A nanobody against a bacterial PqqA binding protein

The target is a small bacterial protein that binds the peptide PqqA. The site is largely helical, with acidic side chains set among hydrophobic ones and a few arginines nearby.

Target sequence: MRAEETDVPRLPRGVKLKYDQVRERHVLLAPERAFDIDETAAAVLELVDGQRTCGQIVDALALRFDEKREVIADDVRDMIGDLIARRVIER

Starting nanobody sequence: QLQLVESGGGLVQAGGSLRLSCTASGSTRRMGWFRQGPGKEREFVAYIRRRGFIKYYADSVKGRFTISRDNAKNTLYLQMNSLKSEDTAVYYCAANYSDGSGFVVWGKGTRVTVSS

All structures and effects on binding here are computed estimates, untested by experiment. Numbering runs sequentially along each chain, not by an antibody scheme.

At the start, binder residues 49 to 54 lie against the target helix that carries D74, D75, D78 and D82. Each candidate is ranked against the working design, the best variant so far.

The first candidate carries R49Y, and the predicted effect is much stronger binding. The arginine packs against target D75, D78 and M79 and forms salt bridges with D78 and D82. Tyrosine gives up the bridges but keeps the packing, extends it to D82 and hydrogen bonds to that residue. A ring with a polar tip apparently suits this spot better than a flexible cation. The edit is kept.

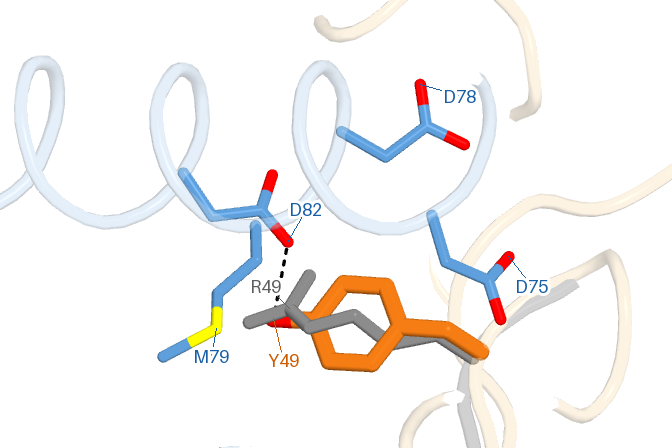
R49Y beside target D75, D78, M79 and D82, with the old side chain gray, the new one orange and target residues blue. Only one of the repeated predictions is pictured each time, with dashes for its possible hydrogen bonds; only those that persist from model to model count as bonds in the text.

With R51H and F53M, the binder is predicted to underperform the working design. Histidine replaces a salt bridge to target D74 with a hydrogen bond, while methionine keeps the phenylalanine's partners. The binder shifts, and its I54 loses a backbone hydrogen bond with target D75. Neither edit can be blamed alone, and both are dropped.

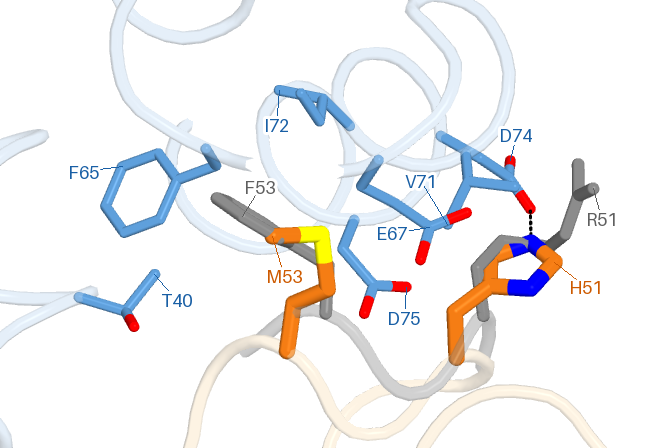
R51H and F53M near target T40, F65, I72, D74 and D75.

The model says that R51G with F53I weakens the interface. Glycine gives up packing on target V71, D74 and D75, along with the D74 salt bridge. Isoleucine reaches target V71 but loses T40 and F65. Either change could be responsible, and the working design stands.

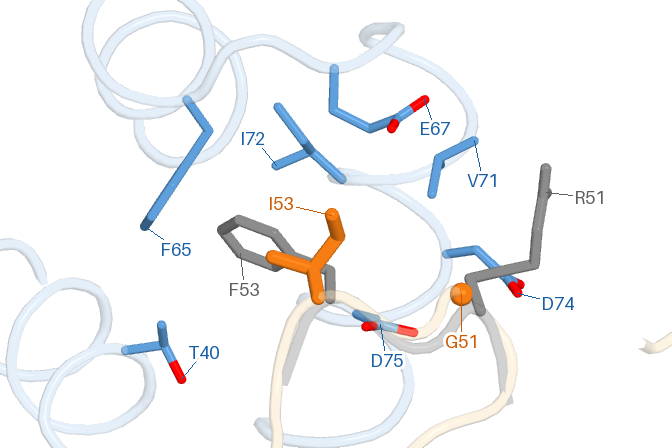
R51G and F53I near target T40, F65, V71, D74 and D75.

The expected effect of R50H with K55T is stronger binding. Histidine trades a salt bridge with target D78 for a hydrogen bond to D74, and may relieve repulsion from target R2. Binder position 55 only grazes target D38 and T40, before and after. Meanwhile binder R29 takes over the salt bridge to target D74 from binder R51. Both edits are carried forward and share the credit.

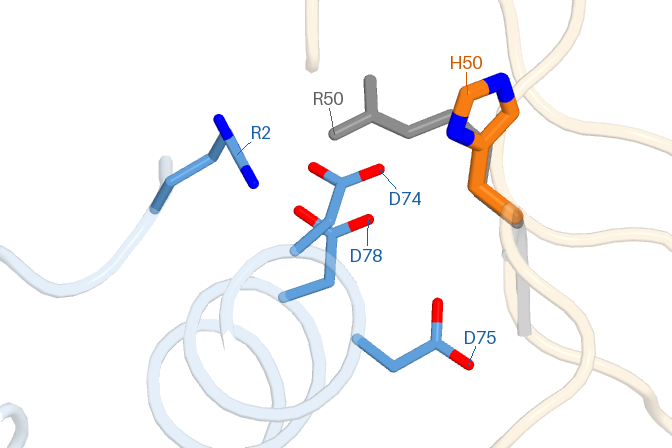
R50H beside target R2, D74, D75 and D78.

Assessed alone, F53I is predicted to fall short of the working design. Isoleucine retains the backbone hydrogen bonds with target T40 and D75, but exchanges packing on T40 for packing on V71. The larger, flat ring probably fills the space among target T40, F65 and I72 better, and phenylalanine stays.

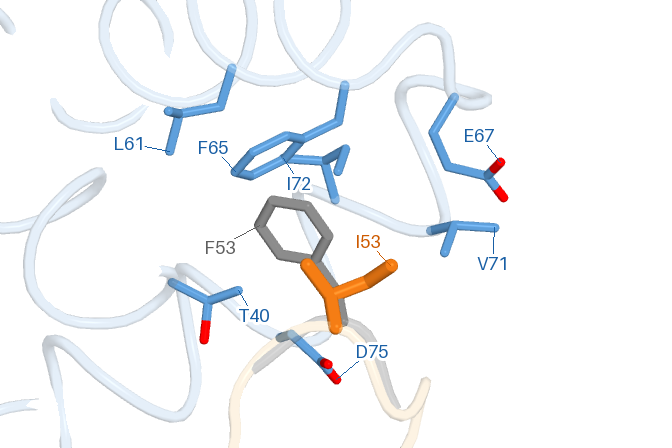
F53I among target T40, F65, V71, I72 and D75.

In the model, R51V with G52T weakens the interface greatly. Both original residues make backbone hydrogen bonds with target D75. The variant cannot be placed reliably, so its contacts are unknown. Two beta-branched residues may distort a loop that relies on glycine's flexibility, but this is conjecture. The pair is discarded.

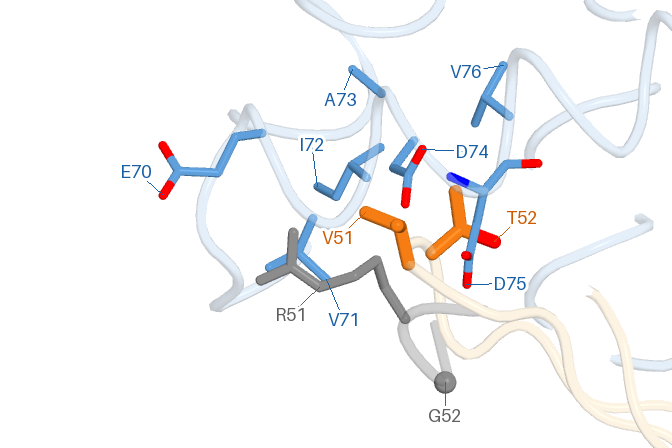
R51V and G52T laid onto the earlier design's pose, near target V71, D74 and D75.

The predicted effect of Y49D is much weaker binding. No dependable bound arrangement emerges. Aspartate removes the ring that covers target M79 and would bring negative charge beside D75, D78 and D82, so lost packing and repulsion are both plausible causes. Tyrosine remains.

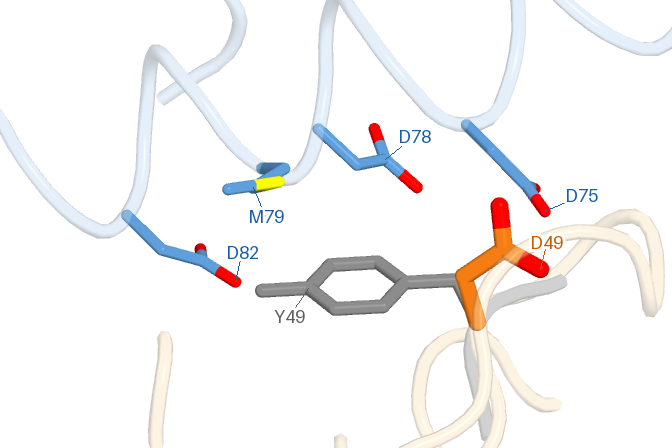
Y49D laid onto the earlier design's pose, beside target D75, D78, M79 and D82.

With R30K, the binder is predicted to outperform the working design. Like arginine, lysine forms a salt bridge with target D82 while lying near the positive R86, so the local contacts do not explain the gain. Farther away, binder Y56 now rests on target R25, and binder K62 pairs with target E39. The edit is kept.

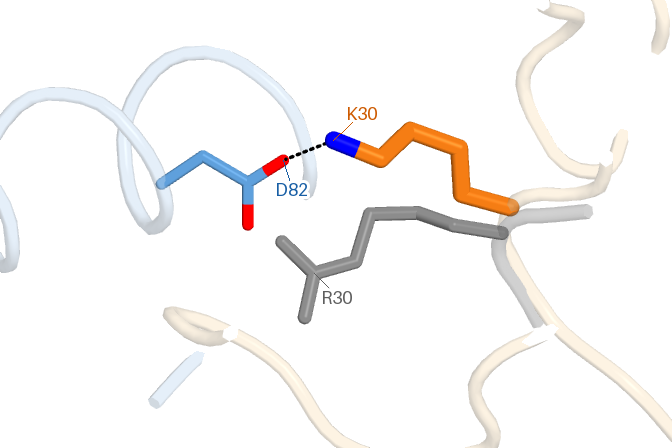
R30K beside target D82.

The model says that R29W with K30E weakens the interface severely. The two basic residues form salt bridges with target D74, D78 and D82. In their place, tryptophan offers a hydrogen bond to D78, and glutamate sets a negative charge near D78 and D82. Lost charge complementarity is the likely cause, though the two effects cannot be separated. Neither edit is retained.

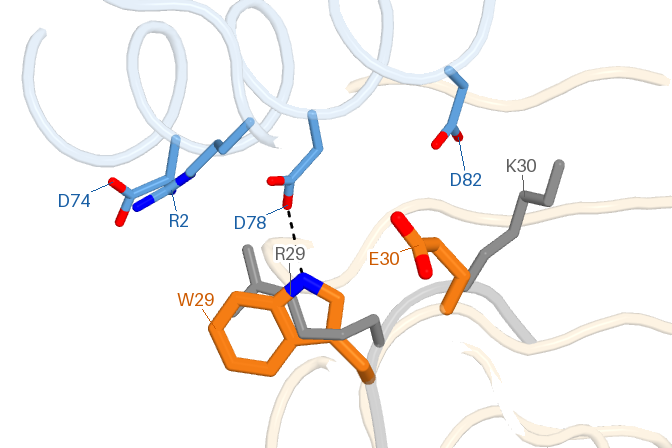
R29W and K30E near target R2, D74, D78 and D82.

The expected effect of R51Y with I54L is much weaker binding. Tyrosine adds a hydrogen bond to target E70, and leucine adds packing on target T40 and V44. However, binder F53 loses both its packing and its backbone hydrogen bond with T40, perhaps because leucine crowds it out. New contacts need not make a better interface, and the pair is dropped.

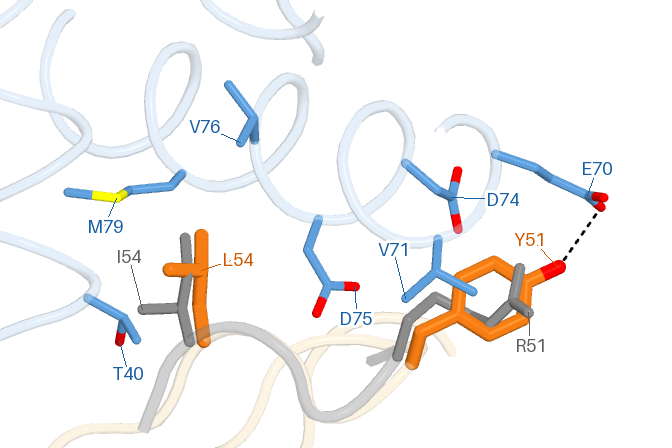
R51Y and I54L near target T40, E70, D74, D75, V76 and M79.

With D99Y, the binder is predicted to fall far below the working design. The aspartate only brushes target M1, whereas tyrosine lies against target R2 and D78. Binder K62 loses its salt bridge with target E39, but the contacts do not account for so large a decline. Aspartate stays.

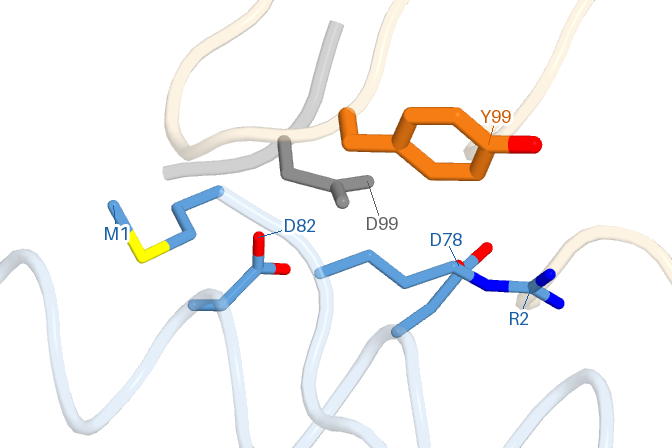
D99Y near target M1, R2, D78 and D82.

According to the model, N96E with V104T strengthens the interface. Neither original residue touches the target consistently, nor does the threonine, and the glutamate sits near the like charge of target D82. Binder K62 gains packing on target D38, but the improvement is largely unexplained. Both edits enter the working design.

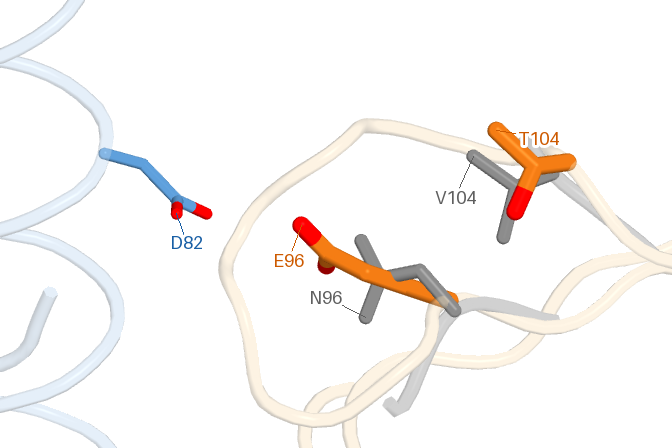
N96E and V104T, shown with target D82.

The predicted effect of Y49K is much weaker binding. Tyrosine spans target D75, D78, M79 and D82, while the lysine variant yields no trustworthy placement. Positive charge might seem ideal among these acids, yet lysine and arginine both rank far below tyrosine, suggesting that shape matters more here. The edit is rejected.

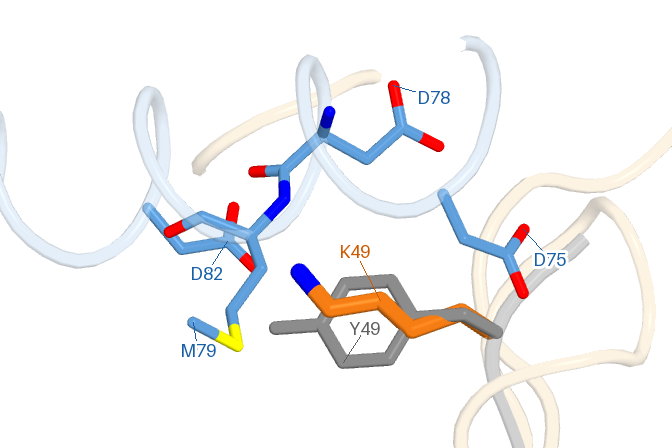
Y49K laid onto the earlier design's pose, beside target D75, D78, M79 and D82.

With F53V, the binder is expected to underperform the working design. Valine picks up target V71 and keeps I72 and D75, but loses F65 and T40. As with isoleucine, a small branched side chain seems unable to span the space that the ring occupies. Phenylalanine is retained.

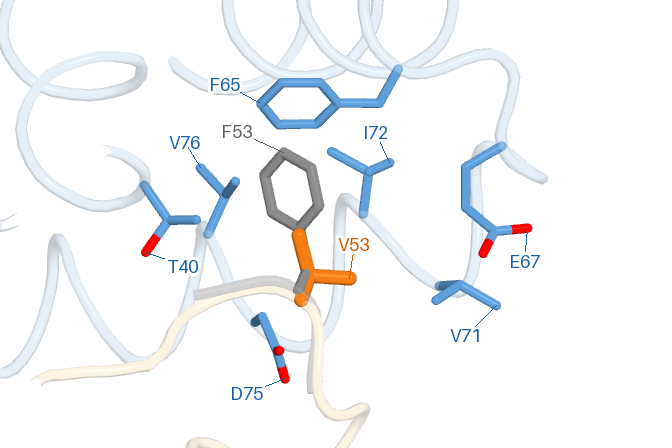
F53V among target T40, F65, V71, I72 and D75.

The model says that R51G alone leaves the interface about as strong as before. Packing on target V71 and D74 disappears, while the backbone hydrogen bond with D75 persists. The side chain thus appears dispensable in this background, which points to F53I as the likelier liability in their earlier pairing. With nothing gained, arginine stays.

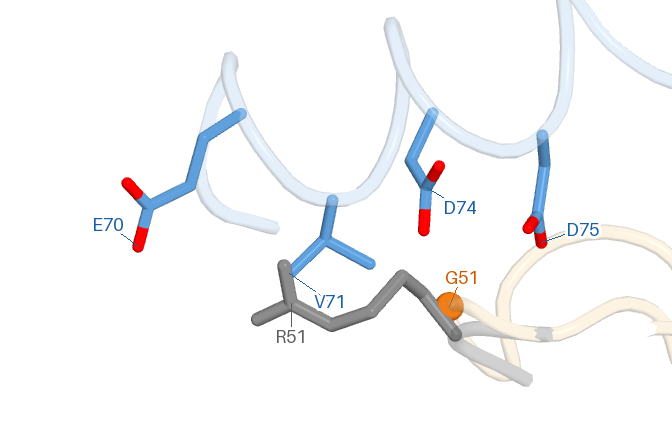
R51G beside target E70, V71, D74 and D75.

The computed effect of Y49F with F53V is much weaker binding. Without the hydroxyl, binder position 49 loses its hydrogen bond and packing with target D82, and valine again loses target T40. Because F53V alone costs less in the same working design, the hydroxyl probably contributes substantially. Both edits are dropped.

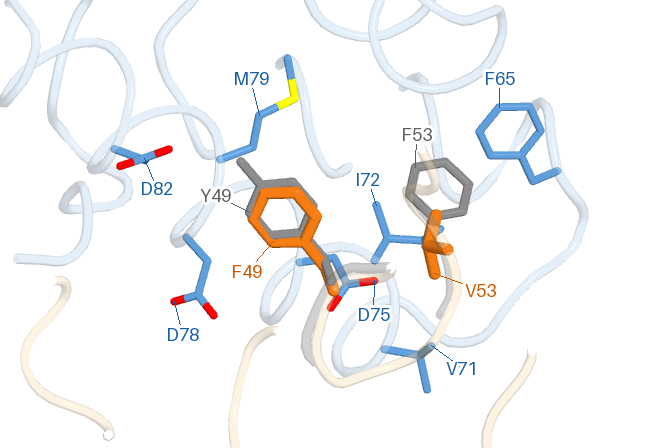
Y49F and F53V near target F65, I72, D75, D78, M79 and D82.

The best design of the series carries R30K, R49Y, R50H, K55T, N96E and V104T. It is predicted to bind far better than the start, and its interface is modelled with confidence.

Final nanobody sequence: QLQLVESGGGLVQAGGSLRLSCTASGSTRKMGWFRQGPGKEREFVAYIYHRGFITYYADSVKGRFTISRDNAKNTLYLQMNSLKSEDTAVYYCAAEYSDGSGFTVWGKGTRVTVSS

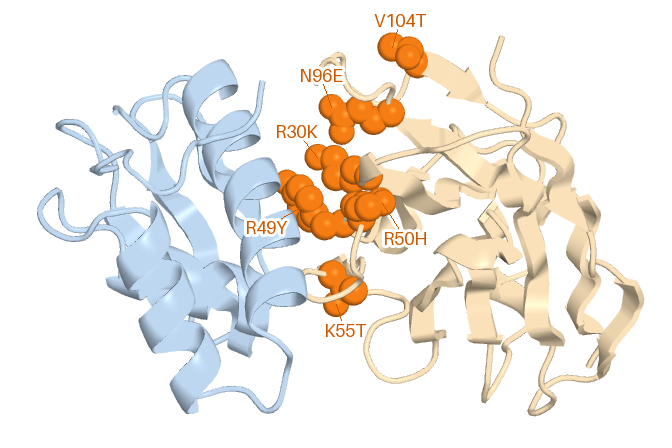
The whole final complex, with the target pale blue, the binder pale orange and side chains that differ from the start as orange spheres.

Against this target, the predictions favor a binder loop whose residues 50 to 54 hold target D75 through backbone hydrogen bonds, supported by two aromatic side chains. Binder position 49 does best with tyrosine, its ring on target M79 and its hydroxyl at D82. Binder position 53 does best with phenylalanine, among target T40, F65 and I72. Position 51 tolerates glycine, while the support for binder H50, G52 and I54 comes only from paired edits.

Around this core, the predictions favor basic residues at binder positions 29 and 30, preferably lysine at 30, facing the acidic helix. Binder Y56, Y57, D59 and K62, never varied, form a second patch around target R25 and residues 36 to 39. The changes to avoid are a charge or a missing hydroxyl at binder position 49, a branched aliphatic residue at 53, tyrosine at 99, and the combined loss of positive charge at 29 and 30.